Changing an antibody against cuticle protein AMP4

The target is cuticle protein AMP4 from Decapoda: MSEVMGSDAQLLSETSENQGDGNFAYSYSIDNGINVDAAGSPGTAGQSNIVGSYTVPLADGGFAVIRYIANEDGFQPESEILR

The starting antibody Fv, numbered sequentially along each of its heavy and light chains, is: VH: QVQLVQSGAEVKKPGASVKVSCKASGYTFTNRSINWVRQATGQGLEWMGWINPNSGNTGYAQKFQGRVTMTRNTSISTAYMELSSLRSEDTAVYYCARHLLGPFGRALDYWGQGTTVTVSS VL: QSVLTQPPSVSAAPGQKVTISCSGSESNINYGGVSWYQQLPGTAPKLLIYDDNKRPSGIPDRFSGSKSGTSATLGITGLQTGDEADYYCGTSDVIANHVIVFGGGTKLTVL

The two are predicted to dock like this:
């Protein structure tokens, strides 16, 4: 079932910052086990540079942690399963 | 300049409740979660929970679930922590602290001055 | 019992360097951003380091942080008598809804 987010999942915690100059950050937790953190800054080529991480629950009871960088070279993910 | 100012010291008997306030200034109150952390005399820091002042959503440490209630009044930029069914081991300094957001989690960048709560018979 | 493990005390002479260790787990120290707090006697904690190695504005560069796997380290160089304080590590747990966990604290004595 792929509708974990669409089945009445609730935000448990969220906060964000946006300074209007291309710097931003956000962080939230969802009661289905999803956790998100990201920070963005202005890039040298006019793009946003984003560094972030998220944790998602897996069907087998484990979790995947994905860290990423998104910049002029595109989305660059890394992942690991926690138990 | 960011400032968190807490209510004054409290002396309570076992079984009572205490409500500590934390008034924020120097930033947009609804943009950052407020955490509550306590410290018994000579002991370390113990995280109690957070509140998102925009939504009112909370998350509590399991140890305090059922005894703690965190609320806020956005019109006066004030967060509250209420702890019920007090015991002598709840004697501590209670701090409010603001989230600092990062790409890999949260830290606590500004802290209130602390509120001493003494629980004695 | 604290979730993160720190030595209870460290000491060194003025002008020297110390390190303070903090041990945890994969879901906290390894994958969460590590923060360090200084608590001078009778005061609230003050953030020294966040995201493993970043300093907030106003924190001098003689305070540094690093991390390897499930272990983090605060370094303090050029020790001053005013550095005598309790030091706590902290982090968010990346699978436990951003609950914040702390070490038990390390008392730094400057002799």
């Amino acid at each position: 079932m792929s509708e974990v987010m669409g089945s009445d999942a609730q935000l448990l915690s969220e906060t964000s910052e946006n300074q209007g100059d291309g710097n931003f950050a956000y962080s939230y937790s969802i009661d289905n086990g999803i956790n998100v953190d990201a920070a963005g800054s202005p890039g040298t080529a006019g793009q946003s540079n984003i560094v972030g991480s998220y944790t998602v629950p897996l069907a087998d009871g484990g979790f995947a942690v994905i860290r990423y960088i998104a910049n002029e070279d595109g989305f660059q993910p890394e992942s690991e399963i926690l138990r | 300049q960011v400032q968190l100012v807490q209510s004054g010291a409290e002396v309570k008997k076992p079984g009572a409740s205490v409500k500590v306030s934390c008034k924020a200034s120097g930033y947009t109150f609804t943009n950052r979660s407020i955490n509550w952390v306590r410290q018994a005399t000579g002991q370390g820091l113990e995280w109690m929970g957070w509140i998102n002042p925009n939504s009112g959503n909370t998350g509590y440490a399991q140890k305090f679930q059922g005894r703690v209630t965190m609320t806020r009044n956005t019109s006066i930029s004030t967060a509250y922590m209420e702890l019920s069914s007090l015991r002598s081991e709840d004697t501590a300094v209670y701090y409010c602290a603001r989230h600092l957001l990062g790409p890999f989690g949260r830290a606590l960048d500004y802290w209130g001055q602390g509120t001493t709560v003494t629980v004695s018979s | 019992q604290s979730v993160l493990t720190q030595p209870p005390s460290v000491s060194a002479a003025p002008g020297q360097k110390v390190t303070i260790s903090c041990s945890g787990s994969e879901s906290n120290i390894n994958y969460g951003g590590v923060s360090w707090y200084q608590q001078l006697p009778g005061t609230a904690p003050k953030l020294l380091i966040y995201d493993d190695n970043k300093r907030p504005s106003g924190i001098p560069d003689r305070f540094s942080g690093s991390k390897s796997g499930t272990s983090a380290t605060l370094g303090i160089t050029g020790l001053q008598t005013g550095d005598e304080a309790d030091y706590y590590c902290g982090t968010s747990d990346v699978i436990a809804n951003h609950v914040i966990v702390f070490g038990g604290g390390t008392k730094l004595t400057v002799l």

Every structure and binding outcome here is a computer prediction, and none comes from an experiment.

What happens when heavy N57R and light H98Y go into the starting design, our first reference? Heavy N57 only grazes target L11 and E14, while light H98, in CDR-L3, hydrogen bonds to target S29, N35 and D37. Predicted affinity falls, and the model cannot place the mutant reliably. Tyrosine may fit that polar cluster poorly, but either change could be responsible.

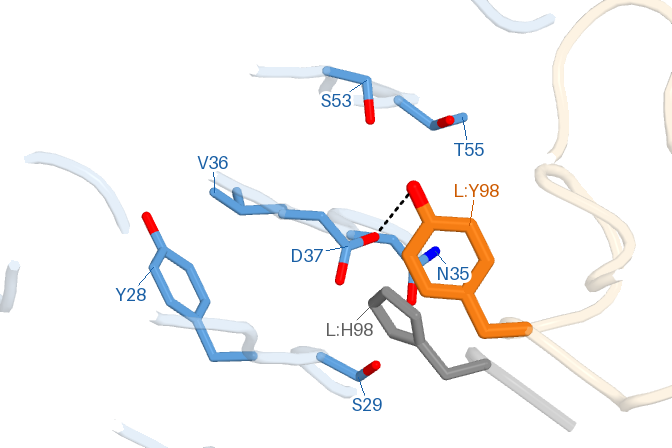
Light H98Y near target S29, N35 and D37, with the old side chain in gray, the new one in orange and target residues in blue. Here and below, any dashes link polar atoms that lie close in one sampled model; the text goes by what most predictions agree on, which may be fewer bonds.

How does heavy R32K fare alongside light V94W? Heavy R32, in CDR-H1, forms a salt bridge with target E17, and the backbone of light V94 hydrogen bonds to target N35 and T55. This mutant is predicted to bind more weakly, and its pose is uncertain. Lysine keeps the charge but has less reach, and tryptophan could crowd CDR-L3, though the two effects cannot be separated.

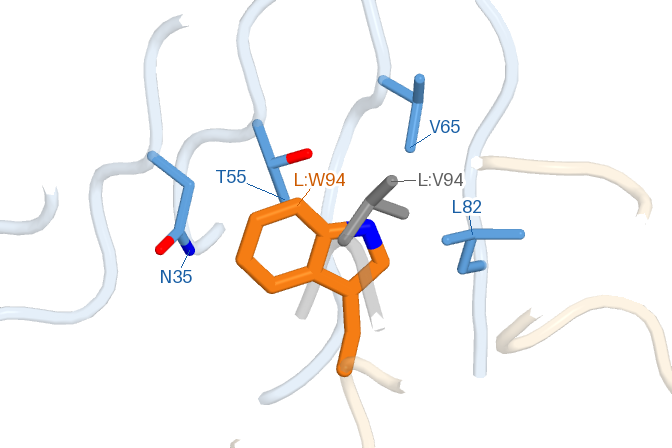
Light V94W, laid onto the reference pose, near target N35, T55, V65 and L82.

What about heavy P103L with light H98Q? Heavy P103, in CDR-H3, rests against target A39 and V51 while its backbone hydrogen bonds to target S53, and light H98 bonds to target S29, N35 and D37. By the model, binding becomes less likely. No dependable structure emerges to show which site suffers.

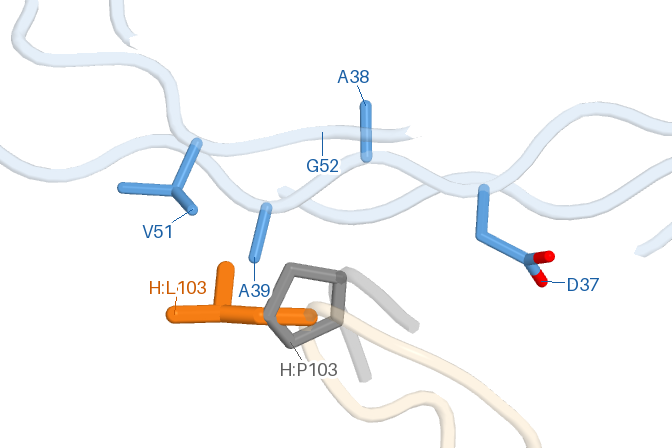
Heavy P103L, laid onto the reference pose, near target A39, V51 and G52.

What does light N97T do by itself? The original asparagine, in CDR-L3, lies against target L12. Predicted affinity drops, with no settled pose. Threonine branches close to the backbone and may alter the loop's shape, but that is a guess.

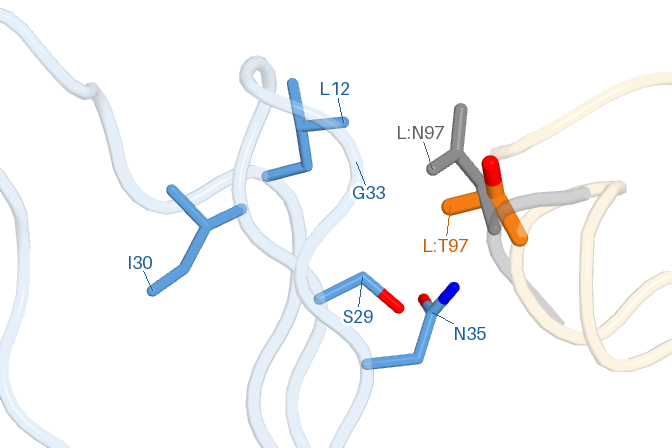
Light N97T near target L12, S29 and N35.

How does CDR-H3 respond to heavy G105K? The glycine just brushes target D37. The prediction is for weaker binding, and the complex is poorly defined. Although lysine could in principle pair with the aspartate, the loop may depend on glycine's small size or backbone freedom.

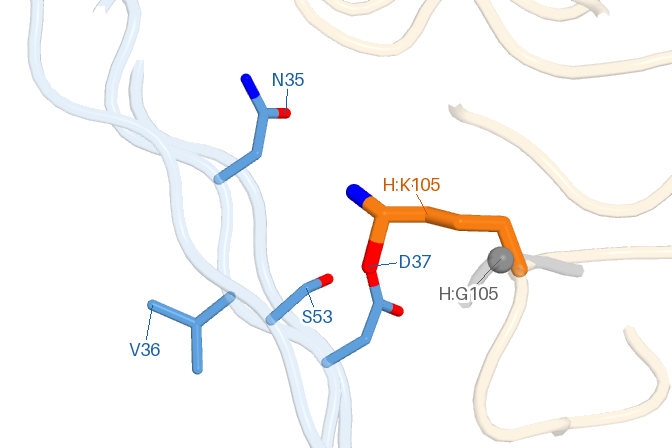
Heavy G105K near target N35, D37 and S53.

And heavy P103I on its own? It replaces the proline that meets target A39, V51 and S53. Modelled affinity falls, and the antibody finds no clear placement. Proline's ring may help shape the backbone for pairing with the target strand, a job that a bulky, branched side chain could do less well.

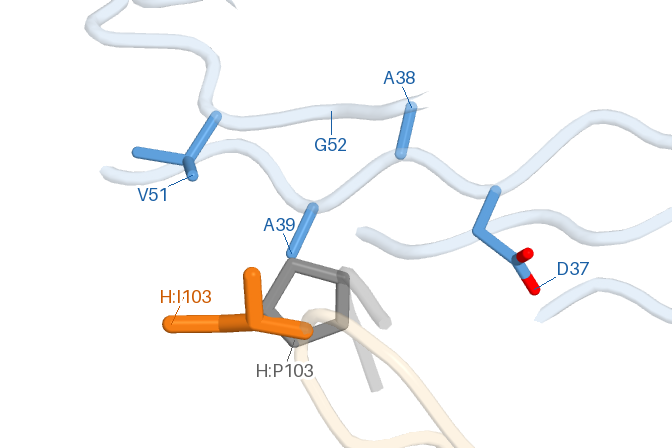
Heavy P103I near target A38, A39 and V51.

What comes of combining heavy S33D and heavy F104T? Heavy S33, in CDR-H1, hardly reaches target E14 and T15, while heavy F104 leans on target V51, S53 and R67. Predicted affinity rises sharply, and this mutant becomes the reference. Heavy D33 hydrogen bonds to target S13, as heavy N52 now does, and heavy N57 bonds to the backbone of target L12. Heavy T104 only skims target D37 and S53, and some contacts disappear, including heavy N52's bond to the target E14 backbone. The heavy chain may sit better along the strand around target S13, whether through the new aspartate, the removal of a bulky ring, or both.

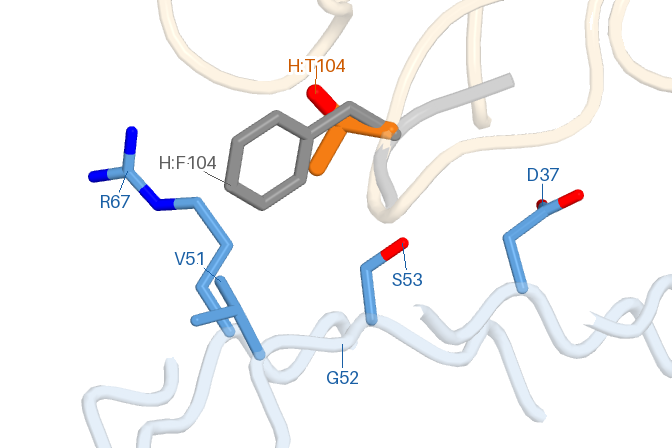
Heavy F104T near target D37, V51, S53 and R67.

How does heavy P103L behave alone in this new background? The proline still touches target A39 and V51 and pairs its backbone with target S53. The mutant is predicted to bind much more weakly, with no trustworthy pose. Leucine, like isoleucine, seems a poor fit for this stretch of loop despite the hydrophobic neighbors.

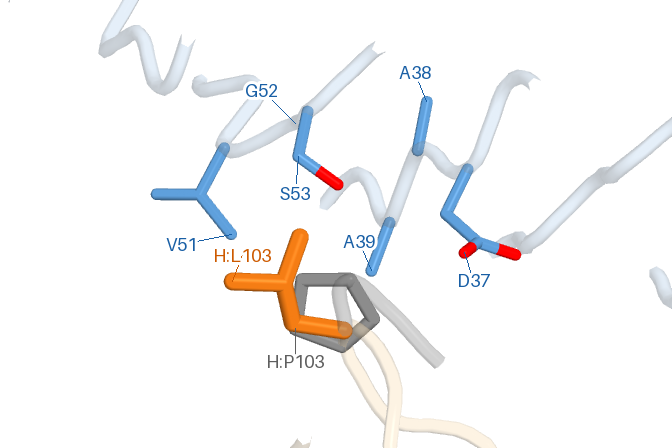
Heavy P103L near target A39, V51 and S53.

What if heavy W50I is paired with heavy H99K? Heavy W50, in CDR-H2, covers target L12 and S13, and heavy H99, in CDR-H3, makes only faint contact with target S27. Predicted affinity declines. Heavy K99 gains a hydrogen bond to target S27, but heavy I50 has no lasting contact, and the bonds from heavy N57 to target L12 and heavy R106 to target S27 are lost. Removing the broad tryptophan ring may cost more than the lysine offers, though neither change is tested alone.

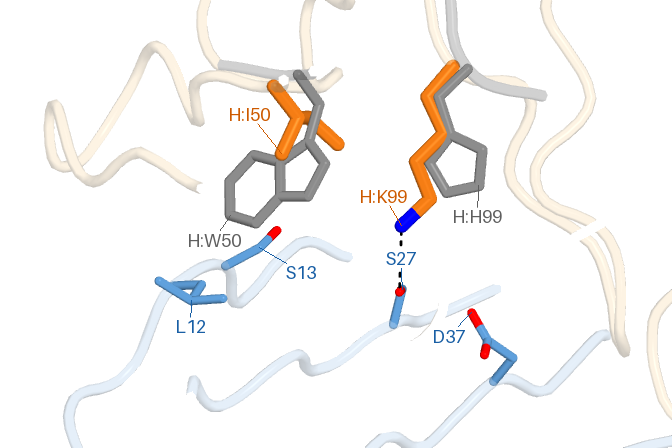
Heavy H99K and heavy W50I near target L12, S13, S27 and D37.

What is the effect of heavy R32N? In the reference, the arginine keeps its salt bridge with target E17. The model rates this mutant far less likely to bind and cannot settle on a pose. Short, neutral asparagine cannot form that bridge, which suggests that arginine's charge and reach matter here.

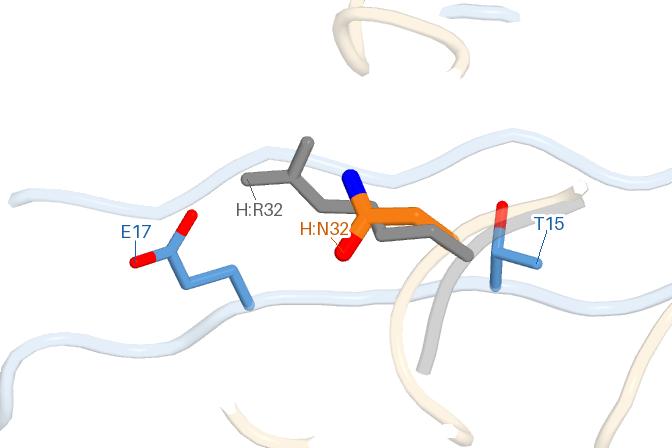
Heavy R32N near target T15 and E17.

Where does heavy H99R lead? The histidine sits at the edge of contact with target S27. This mutant is predicted to bind more tightly and takes over as the reference. Heavy R99 hydrogen bonds to target S27 and forms a salt bridge with target D37, while heavy R106 lets go of target S27 and heavy W50 of target L12. Arginine's long side chain and forked tip probably help by serving both partners at once, whereas the earlier lysine bonds only to the serine.

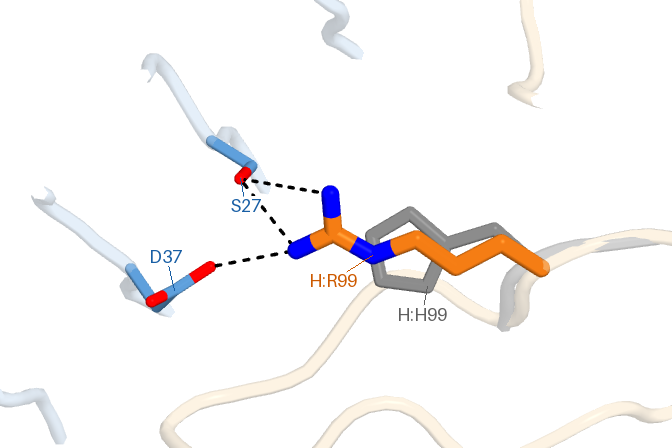
Heavy H99R near target S27 and D37.

What does an acidic side chain do, in heavy P103E? The proline now contacts target V51 and keeps its backbone bonds to target S53. Predicted affinity is about the same, so the reference keeps proline. Heavy E103 still lies against target V51 and retains a backbone hydrogen bond to target S53, although the backbone-to-backbone pairing goes. Proline is therefore not essential in this background. Glutamate's flexible stem may fit where leucine and isoleucine do not, or heavy R99 may make the loop more forgiving.

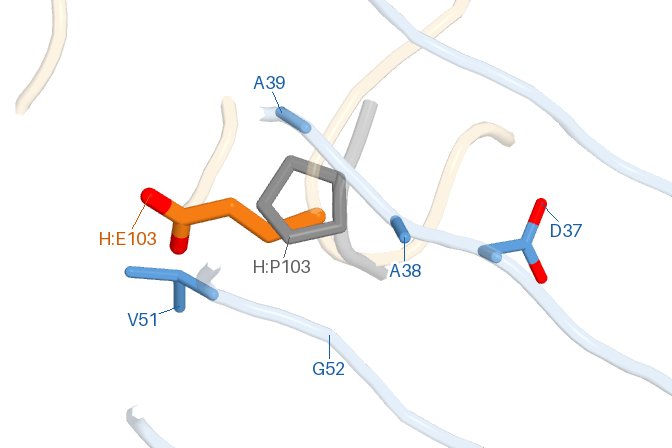
Heavy P103E near target D37, A39 and V51.

How does light Y31W compare? This CDR-L1 tyrosine lies across target V65, R67 and E80. Predicted affinity rises, and the change joins the reference. Light W31 keeps those contacts, extends to target I66, E78, S79 and L82, and hydrogen bonds to target E80, while light V94 loses touch with target V65. The larger ring probably helps by spanning more of these two strands while still offering a hydrogen bond donor.

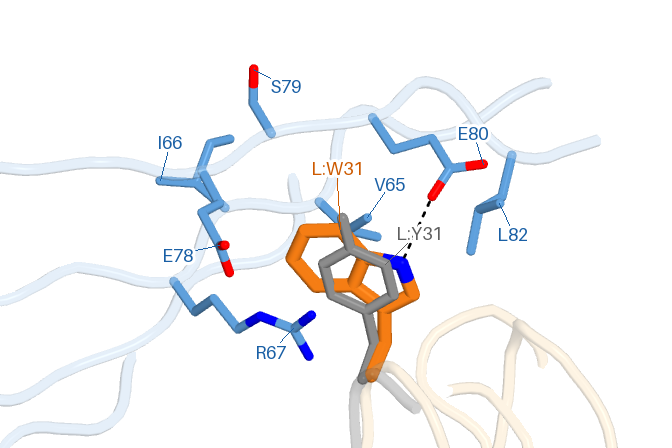
Light Y31W near target V65, I66, R67, E78, S79, E80 and L82.

What follows from heavy L101T? The CDR-H3 leucine nestles against target T15, S16, E17 and A25. Modelled affinity holds roughly steady, and the reference stays as it is. Heavy T101 hydrogen bonds to target T15 and touches target A25 and Y26. Further along the loop, heavy G102 and T104 gain bonds to target S27 and S53 respectively, while heavy P103 loses its hold on target V51 and S53. The gains and losses appear to cancel.

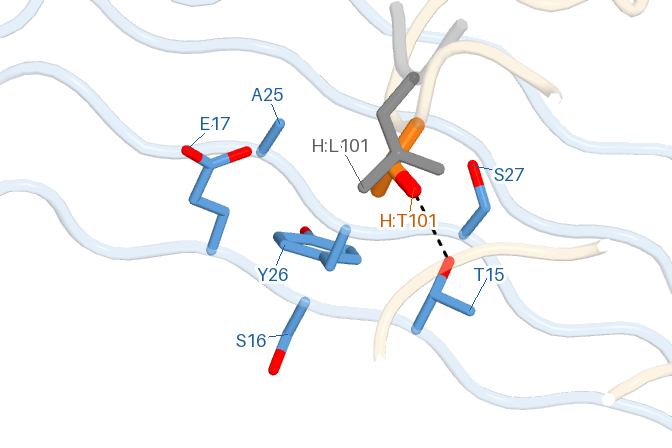
Heavy L101T near target T15, S16, E17, A25 and Y26.

What does the model make of light H98E? The histidine now hydrogen bonds to target N35 and sits against target N35 and T55. Predicted affinity falls steeply. Light E98 makes no stable contact with the target, and light N30 loses a hydrogen bond to target R67. A negative charge is plausibly unwelcome near target D37, and the ring's packing is gone too.

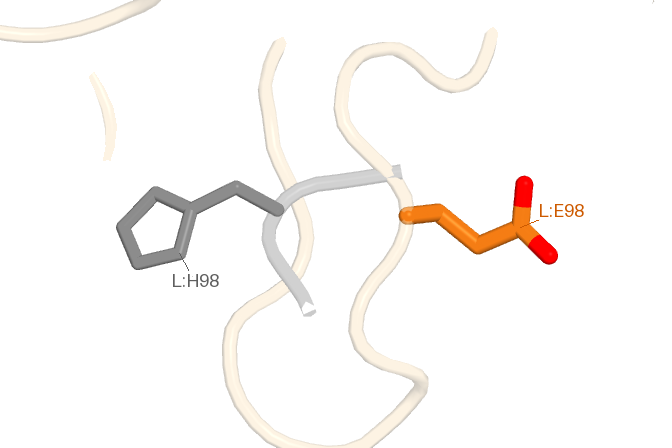
Light H98E, with the reference antibody laid onto the new pose and no target residue close enough to draw.

How about light I95Y? This CDR-L3 isoleucine meets a hydrophobic pair, target F63 and L82. The mutant is expected to bind more weakly. Light Y95 keeps both partners and adds packing and a hydrogen bond to the backbone of target R83, but light H98 no longer rests against target N35 and T55. The larger residue may win its own contacts by pulling the rest of the loop out of place.

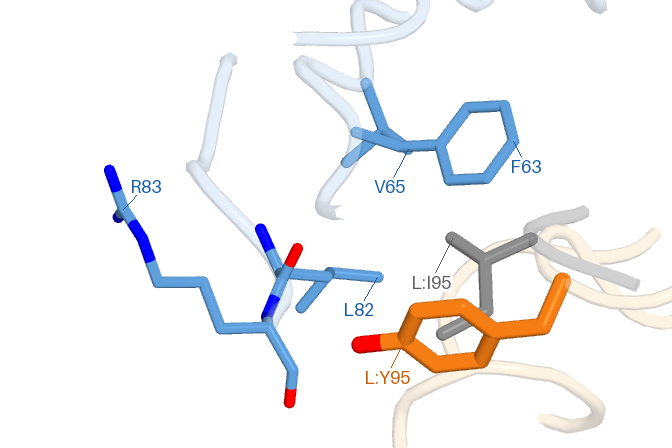
Light I95Y near target F63, V65, L82 and R83.

What happens with light W31V? The tryptophan spans target V65 to R67, E78 to E80, and L82. Binding is less likely, according to the model. Light V31 reaches only target V65 and E80, with no hydrogen bond. Light V94 picks up nearby hydrophobic contacts, but light N30 loses a bond to target R67 and light I95 leaves target F63. Together with the tyrosine comparison, this suggests that the patch rewards a broad ring.

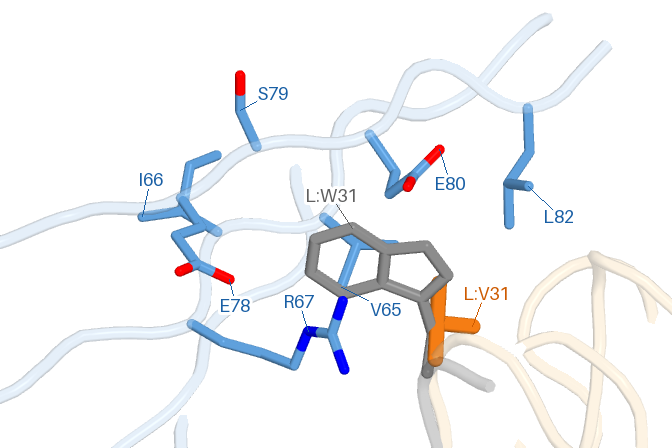
Light W31V near target V65, R67, E80 and L82.

What do heavy N52I and heavy N57L do together? In CDR-H2, heavy N52 hydrogen bonds to target S13 and heavy N57 to the backbone of target L12. Predicted binding is far weaker. Heavy I52 still touches target S13 without bonding to it, and heavy L57 has no consistent contact. Heavy P103 also gains packing but loses its backbone bonds to target S53. This strand seems to need polar partners, although the loss cannot be assigned to either change alone.

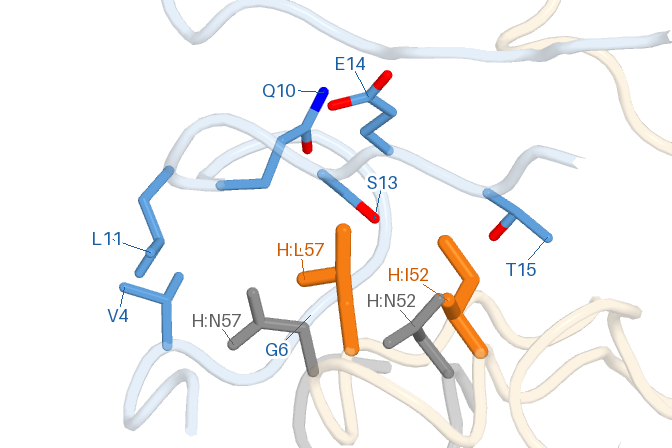
Heavy N52I and heavy N57L near target L11, S13, E14 and T15.

The best design overall carries heavy S33D, heavy H99R, heavy F104T and light Y31W. It is predicted to bind far more tightly than the starting design, and its interface is modelled with confidence.

Its sequence is: VH: QVQLVQSGAEVKKPGASVKVSCKASGYTFTNRDINWVRQATGQGLEWMGWINPNSGNTGYAQKFQGRVTMTRNTSISTAYMELSSLRSEDTAVYYCARRLLGPTGRALDYWGQGTTVTVSS VL: QSVLTQPPSVSAAPGQKVTISCSGSESNINWGGVSWYQQLPGTAPKLLIYDDNKRPSGIPDRFSGSKSGTSATLGITGLQTGDEADYYCGTSDVIANHVIVFGGGTKLTVL

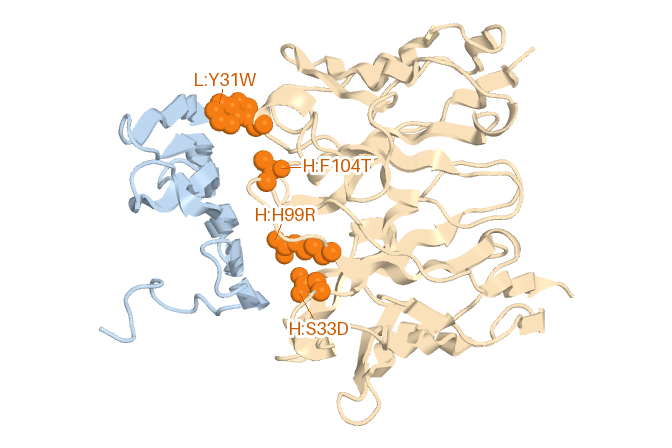
The whole final complex, with the target in pale blue, the antibody in pale orange and the side chains that differ from the start as orange spheres.

So what does this target want from a binder? On the heavy chain, the predictions favor arginines facing acidic residues, with R32 at target E17 and R99 and R106 at target D37. They also favor polar partners for target L12 and S13, supplied by heavy N52 and N57 beside the ring of heavy W50. Heavy D33 and T104 are supported as a pair. On the light chain, the model prefers the broad ring of W31 over target V65, R67 and E80, the compact hydrophobic I95 against target F63 and L82, and H98 at target N35 and T55.

There is some latitude in CDR-H3, where heavy L101T and heavy P103E each leave predicted affinity about level. The predictions argue against leucine or isoleucine at heavy 103, lysine at heavy 105, asparagine at heavy 32, and making heavy 52 and 57 both hydrophobic. On the light chain, they disfavor valine at 31, tyrosine at 95, threonine at 97 and especially glutamate at 98.